# Editing a minibinder against SkfH

The target is the thioredoxin-like protein SkfH from Bacillus subtilis.

Target sequence: MKDEQMLTEWPSHLPWLNQSQNDFTFPSDTYLLLYFWSMSCPNCHQLTDKVLQDIKDMNVKVIGVHVPYIEEEKSMEVVLTYALDRGLAIPIVLDQNYEIVTTCHVQGIPSFCLLSQYGQIITKTMGDVGWDKMLKKIAGL

Starting binder sequence: SYEDLSPEEKEEKAEEFRRLVRYYFRKKGEPELGERLIEAVEREDPGAIRAVVREAERKGLKSVRRHLVFALERNMPERIVALAKRALR

Computed backbone of the complex, before any changes:
């Protein structure tokens, strides 16, 4: 039996910014790209802008998964203020207890996890080099 | 909907609204504007809301309108959200 890595439902208690989990039910209309990032990750500033520019015309929807480095970064007010100052309009789920990180077996930040319309993890990549690999994968869909 | 919330749930929403506004304005170095904004919203005073937001913008708080709308839509009944949006035009 194949070992499946799937995210077929969102943890129900997590806060969201810009949209809600009700907008991202499975099966989904599109492939989903989970972008694991943190406001305390220095490389995430430039990488986020590149990600959003690179995929704007592709048939994939981006969901930011905010991974807190410290307890303060778990709170909605902290992440909301940061996201608004950065002009981040993508949906963001606050992974306060690392539940999405754990389900997707994410090992570091930044990371990318491509989900099928049914929540199967198609591929995972990490870092700047990982984004280039992910972009090629998305382009072949 | 907001109307279906218990008095305790409405108070929780009011506390969340205050927390969001207070954090934003404290982070921006304008805690007194934050308190004025909370008071203006809770009194349902559109002129006061507009005045605080315009003062915040003059001080360089470029995201204040989006922050306020987010905090209101999440925590306040639709009539208050509409009142504030009209005040901000």
């Amino acid at each position: 039996m194949k070992d499946e890595q799937m995210l077929t439902e969102w943890p129900s208690h997590l806060p969201w910014l810009n949209q809600s989990q009700n907008d991202f039910t499975f099966p989904s209309d599109t492939y989903l790209l989970l972008y694991f990032w943190s406001m305390s990750c220095p490389n995430c500033h430039q990488l986020t802008d590149k990600v959003l520019q690179d995929i704007k015309d592709m048939n994939v929807k981006v969901i930011g998964v905010h991974v807190p480095y410290i307890e303060e970064e778990k709170s909605m007010e902290v992440v909301l203020t940061y996201a608004l100052d950065r002009g981040l309009a993508i949906p963001i789920v606050l992974d306060q207890n690392y539940e999405i990180v754990t389900t997707c077996h994410v090992q570091g930040i930044p990371s990318f996890c491509l989900l099928s319309q049914y929540g199967q993890i198609i591929t995972k990549t990490m870092g700047d080099v990982g984004w280039d690999k992910m972009l090629k994968k998305i382009a072949g869909l | 909907s907001y109307e279906d919330l218990s008095p305790e749930e409405k108070e929780e929403k009011a506390e969340e609204f205050r927390r969001l506004v207070r954090y934003y304005f404290r982070k921006k170095g304008e805690p007194e504007l934050g308190e004025r904004l909370i008071e203006a919203v809770e009194r349902e005073d559109p002129g006061a809301i507009r005045a605080v937001v315009r003062e915040a913008e003059r001080k360089g708080l470029k995201s204040v309108r989006r922050h306020l709308v987010f905090a209101l839509e999440r925590n306040m009944p639709e009539r208050i959200v509409a009142l504030a949006k009209r005040a901000l035009r």

All structures and outcomes here are computed, not measured in an experiment.

## Round 1: L20V and S63K

Judge the variant carrying L20V and S63K: does predicted binding to the target drop? No, it holds about steady, and the starting design remains the incumbent.

In the binder's first helix, the smaller Val20 rests against target Met76 and Glu77, as Leu20 does. In a binder loop, Ser63 contacts target Leu84 and hydrogen-bonds to Asp85, whereas Lys63 only grazes them. Elsewhere, binder Glu16 gains contact with target Met76, binder Tyr24 leaves target Thr81, and binder Arg66 loses its hydrogen bond to the backbone of target Leu84. These shifts may be minor, or may offset one another.

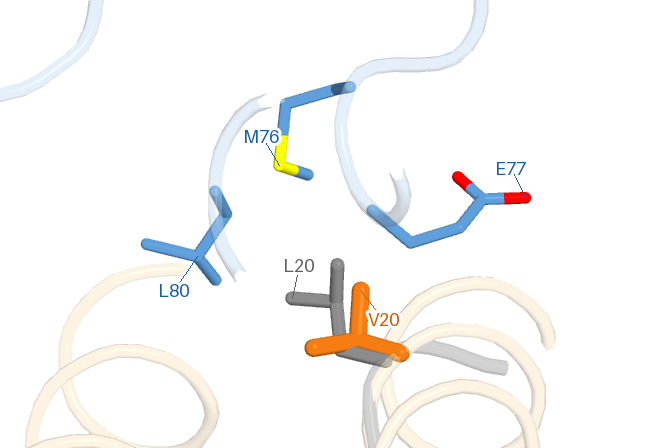
L20V beside target Met76, Glu77 and Leu80, with the old side chain in gray, the new one in orange and target residues in blue. Only one of the repeated predictions is pictured each time, with dashes for its possible hydrogen bonds; the text goes by what most predictions agree on, which may be fewer bonds.

## Round 2: S63W

Suppose S63W is introduced into the binder. What happens to its binding? It is predicted to weaken, so the edit is dropped.

Trp63 keeps the contact with target Leu84 but lacks serine's hydrogen bond to target Asp85. Binder Arg66 now leans on Leu84 instead of bonding to its backbone. The bulky ring may suit this loop poorly, adding too little to repay the lost polar contacts.

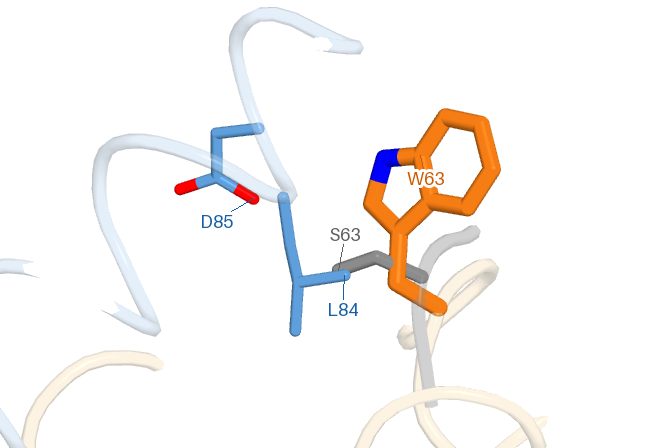
S63W beside target Leu84 and Asp85.

## Round 3: Y23L and H67F

Where does the pair Y23L and H67F belong: stronger binder, weaker binder or no change? Much weaker, by prediction, and neither edit is kept.

In the incumbent, Tyr23 on the first helix lies across target Glu77, Val78 and Thr81, while His67 on the fourth meets target Leu80 and Leu84. The variant cannot be placed reliably on the target, so its contacts are unknown. Losing tyrosine's broad ring is a plausible cause, but this round cannot separate the two edits.

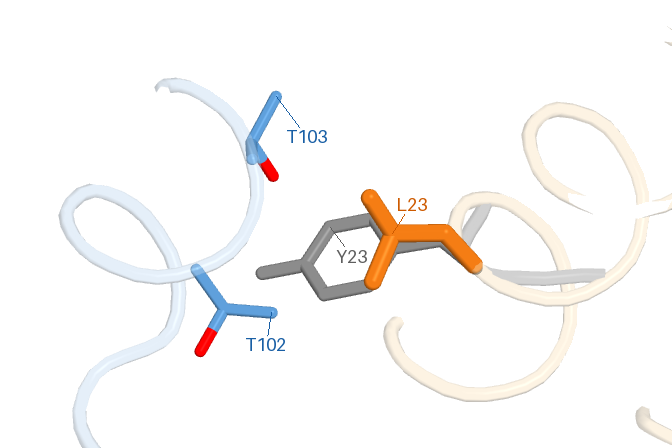
Y23L with target Thr102 and Thr103, the old binder overlaid on the new pose.

## Round 4: K28H and S63P

Should the variant with K28H and S63P bind worse than the incumbent? No, it is predicted to bind better, and it becomes the new incumbent.

On the binder's first helix, Lys28 forms a salt bridge with target Asp85, which His28 replaces with a hydrogen bond. Binder Pro63 stays against target Leu84 but gives up serine's bond to Asp85. Binder Lys27 gains contact with target Thr81, and binder Arg66 loses its backbone bond to Leu84. Proline may steady the loop while offering leucine a compact nonpolar partner, though the gain belongs to the pair.

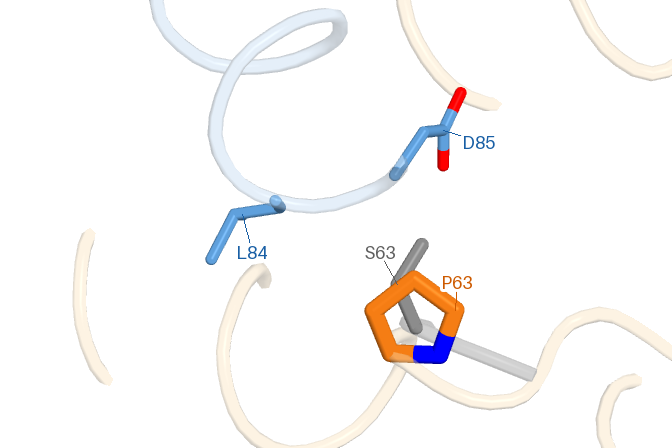
S63P beside target Leu84 and Asp85.

## Round 5: Y23R

Judge the Y23R variant: does modelled binding drop? Yes, it drops steeply, and the incumbent stands.

Binder Tyr23 covers Glu77, Val78 and Thr81 on a target helix, but with Arg23 no dependable bound arrangement emerges. Arginine might seem a good partner for Glu77, yet binder Arg19 already forms that salt bridge. A flexible, charged chain probably cannot replace the flat aromatic surface.

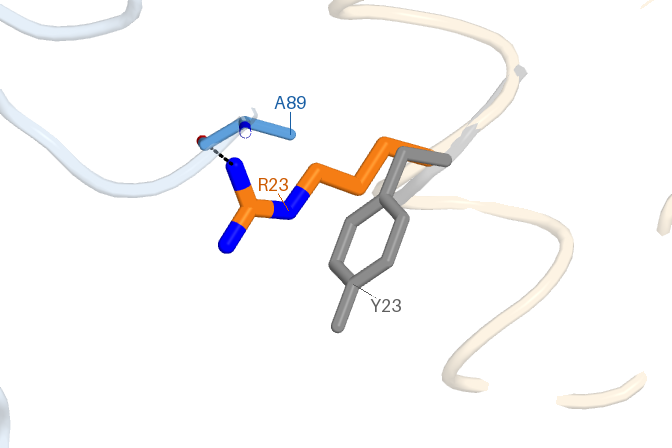
Y23R with target Ala89, the old binder overlaid on the new pose.

## Round 6: L61M

Suppose the binder receives L61M. How does its binding respond? It is predicted to improve slightly, and the edit joins the incumbent.

Position 61 lies in a binder loop, where neither leucine nor the more flexible methionine makes lasting contact with the target. The contacts do not explain this small gain.

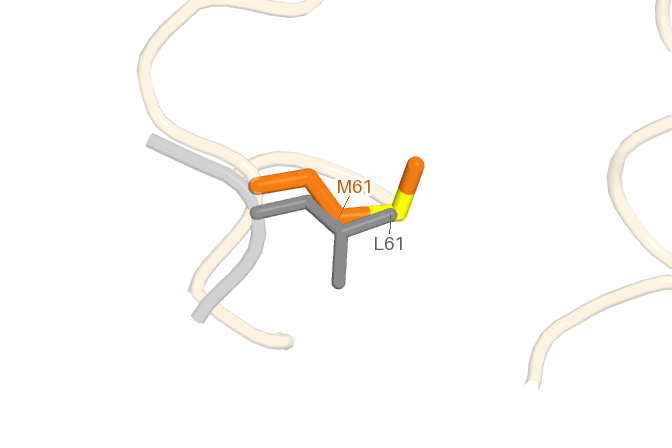
L61M, with no target residue near enough to be drawn.

## Round 7: E16Q and V81L

Sort the pair E16Q and V81L: stronger, weaker or unchanged? The prediction is weaker binding, so both edits are set aside.

Glu16, in the binder's first helix, has no consistent target partner, and the uncharged Gln16 only brushes target Met76. Binder position 81, in the fifth helix, makes no regular contact as valine or leucine. Binder Arg66 gains a hydrogen bond to target Asn18, and binder Arg74 gains one to the backbone of target Trp16. These added contacts leave the decline unexplained.

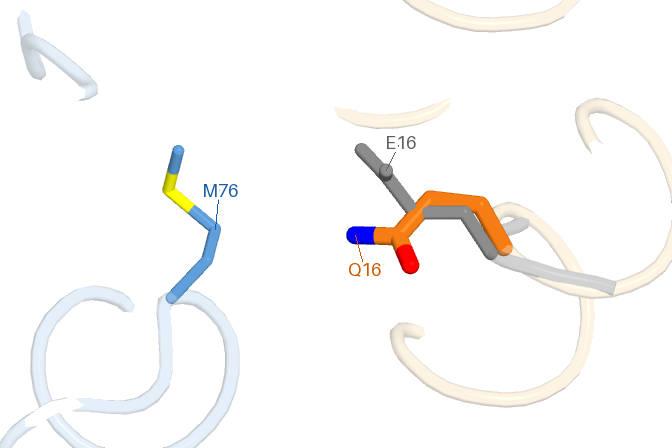
E16Q beside target Met76.

## Round 8: Y24K

Should the Y24K variant bind worse than the incumbent? Yes, it is expected to bind far worse, and it is discarded.

Tyr24, on the binder's first helix, sits against target Thr81. With lysine there, the binder's placement becomes uncertain. The ring probably supplies packing, against threonine's methyl group or within the binder, that a slender charged side chain cannot.

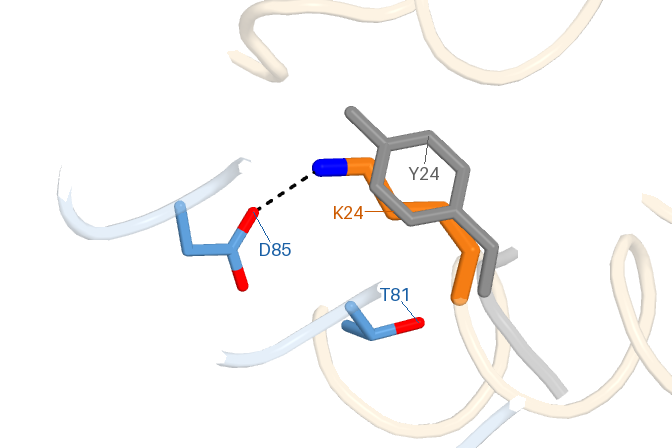
Y24K with target Thr81 and Asp85.

## Round 9: Y23R and I49F

Judge Y23R together with I49F: does computed binding fall? Yes, it falls sharply, and the incumbent is unchanged.

Binder Ile49, in the third helix, has no stable contact with the target, whereas binder Tyr23 spans target Glu77, Val78 and Thr81. The variant has no trustworthy pose from which to read contacts. Y23R alone does similar damage in round 5, and the larger Phe49 does not rescue it.

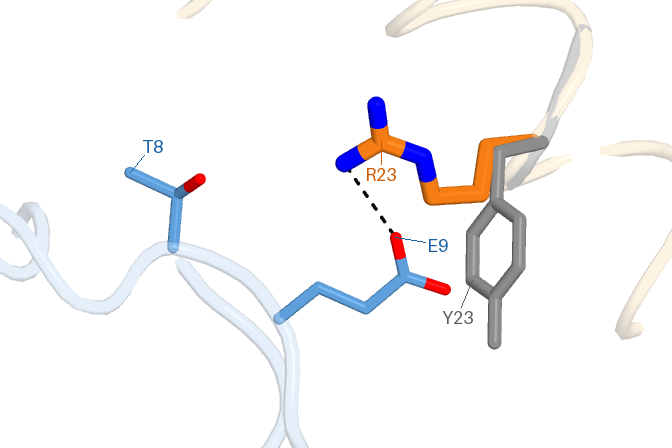
Y23R with target Thr8 and Glu9, the old binder overlaid on the new pose.

## Round 10: H67L

Suppose H67L is introduced. What happens to binding? It is predicted to improve greatly, and this variant becomes the incumbent.

On the binder's fourth helix, His67 touches target Leu80 and Leu84. Leu67 keeps only Leu84, and binder Tyr24 now reaches that residue too. A nonpolar side chain probably suits this leucine patch better than histidine, whose polar ring is costly to bury without a hydrogen-bond partner. The kind of contact seems to matter more here than the number of neighbors.

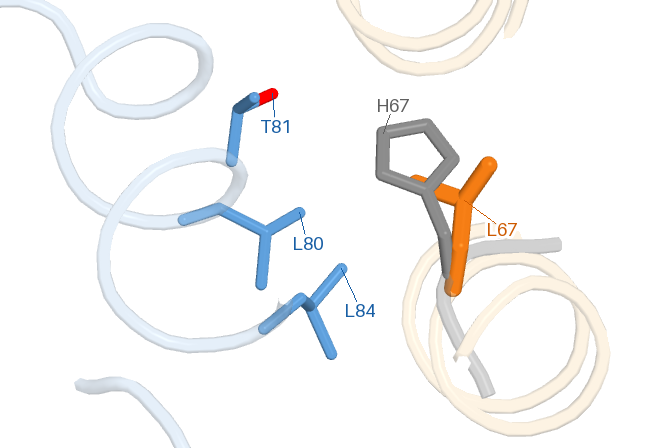
H67L beside target Leu80, Thr81 and Leu84.

## Round 11: Y24K and F70V

Which bin takes Y24K with F70V: stronger, weaker or no change? Far weaker in predicted binding, so neither edit goes forward.

Binder Lys24 trades tyrosine's packing against target Thr81 and Leu84 for a salt bridge with Asp85. On the fourth helix, binder Phe70 reaches target Leu17, Met76 and Leu80, while the shorter Val70 reaches only Leu80. Binder Lys27 and His28 lose their respective contacts with target Thr81 and Asp85. Binder Glu16 settles against target Met76, and binder Arg74 hydrogen-bonds to the backbone of target Trp16. The new contacts apparently cannot replace two aromatic rings, but since Y24K is damaging alone, the cost of F70V is unknown.

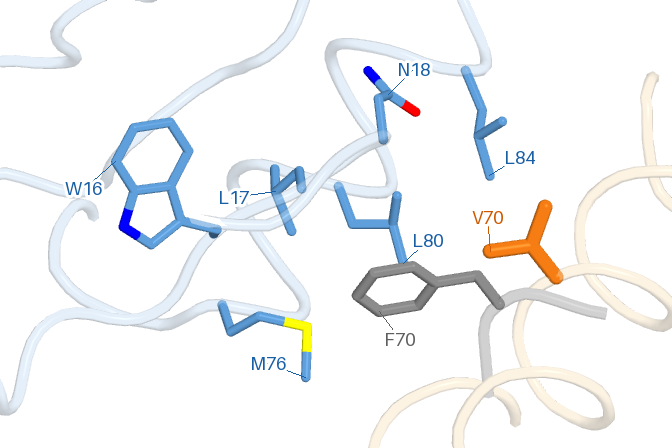
F70V with target Trp16, Leu17, Asn18, Met76, Leu80 and Leu84.

## Round 12: Y24N and R66M

Is the variant with Y24N and R66M expected to bind worse than the incumbent? Yes, far worse, and the incumbent stays.

Binder Tyr24 contacts target Thr81 and Leu84, and binder Arg66, on the fourth helix, also rests on Leu84. The variant's position on the target is too uncertain to interpret. Small, polar asparagine may share lysine's inability to replace the ring, although R66M could contribute.

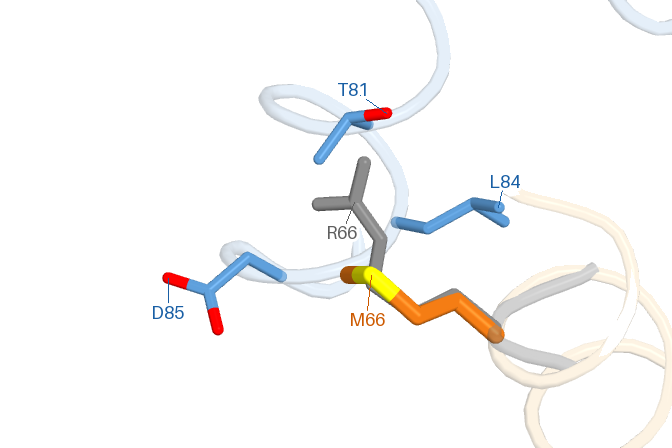
R66M with target Thr81, Leu84 and Asp85, the old binder overlaid on the new pose.

## Round 13: Y23R

Judge Y23R on an incumbent that now carries Met61 and Leu67: does predicted binding drop? Yes, by a wide margin, and the edit is rejected.

Once more, replacing the ring that covers target Glu77, Val78 and Thr81 leaves no convincing docked structure. The gains made elsewhere do not appear to make binder Tyr23 dispensable.

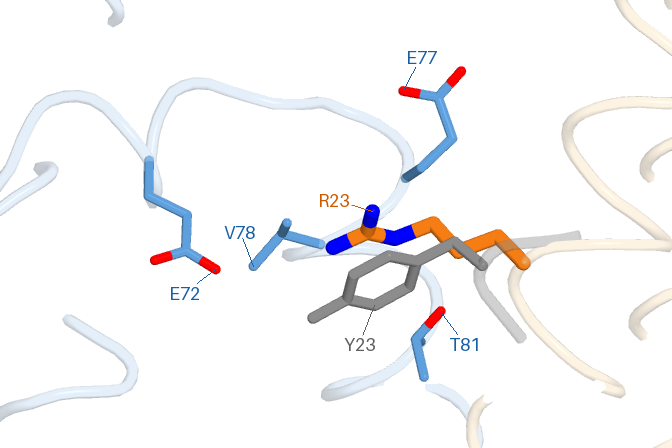
Y23R with target Glu72, Glu77, Val78 and Thr81.

## Round 14: E16F and R74L

Suppose E16F and R74L are made together. What becomes of binding? It is predicted to weaken greatly, and both edits are dropped.

Binder Glu16 only skims target Met76, whereas Phe16 packs against it. On the binder's fourth helix, Leu74 contacts Met76 just as Arg74 does. Binder Arg66 also regains its hydrogen bond to the backbone of target Leu84. These contacts do not account for the loss. Making two charged positions nonpolar may disturb the binder's own surface, but that is conjecture.

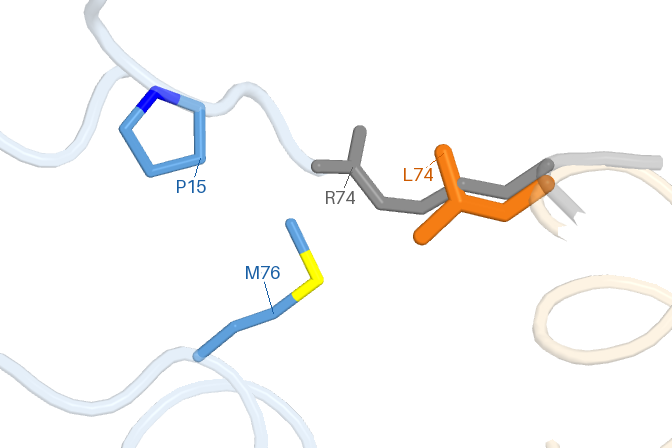
R74L beside target Pro15 and Met76.

## Round 15: K27R and R74Q

Sort K27R with R74Q: stronger binder, weaker binder or no change? Essentially no change is predicted, so the incumbent is retained.

On the binder's first helix, Arg27 preserves lysine's positive charge and its contact with target Thr81. Binder Gln74 lets go of target Met76. This suggests that the Arg74 contact is of modest value, unless Arg27 compensates for its loss.

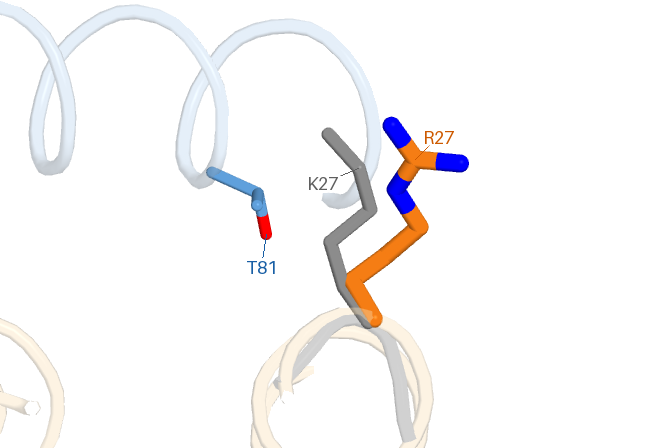
K27R beside target Thr81.

## The resulting design

The best design is the one from round 10, carrying K28H, L61M, S63P and H67L. It is predicted to bind far better than the start, and its interface is modelled with confidence.

Final binder sequence: SYEDLSPEEKEEKAEEFRRLVRYYFRKHGEPELGERLIEAVEREDPGAIRAVVREAERKGMKPVRRLLVFALERNMPERIVALAKRALR

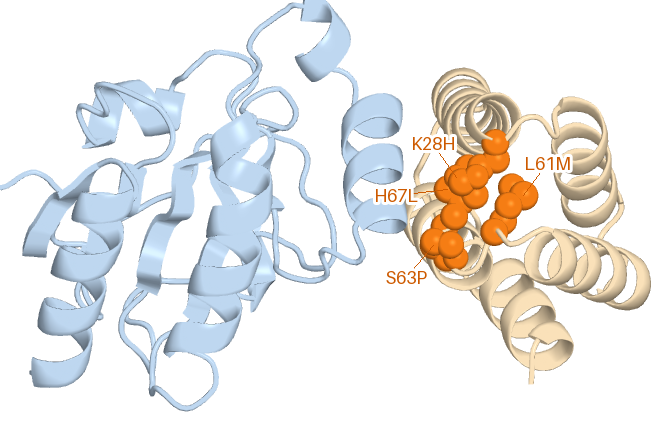
The final complex, with the target in pale blue, the binder in pale orange and side chains that differ from the start as orange spheres.

## What SkfH wants from a binder

The predictions favor aromatic and nonpolar packing along the target's helical stretch from Met76 to Asp85. On the binder's first helix, that means Tyr23 over target Glu77, Val78 and Thr81, Tyr24 against Thr81 and Leu84, and an aliphatic residue at position 20 beside Met76. On the fourth helix, leucine at 67 against target Leu84 gives the largest predicted gain. Binder Phe70 spans target Leu17, Met76 and Leu80, though its value is never tested alone.

Around this core, the favored design pairs binder Arg19 with target Glu77 and binder His28 with target Asp85. His28 and the compact Pro63 are supported as a pair, and Met61 adds a little.

The predictions most consistently disfavor replacing either binder tyrosine, particularly with a positively charged residue, despite the acidic target residues nearby. They also disfavor tryptophan at 63 and making positions 16 and 74 hydrophobic together.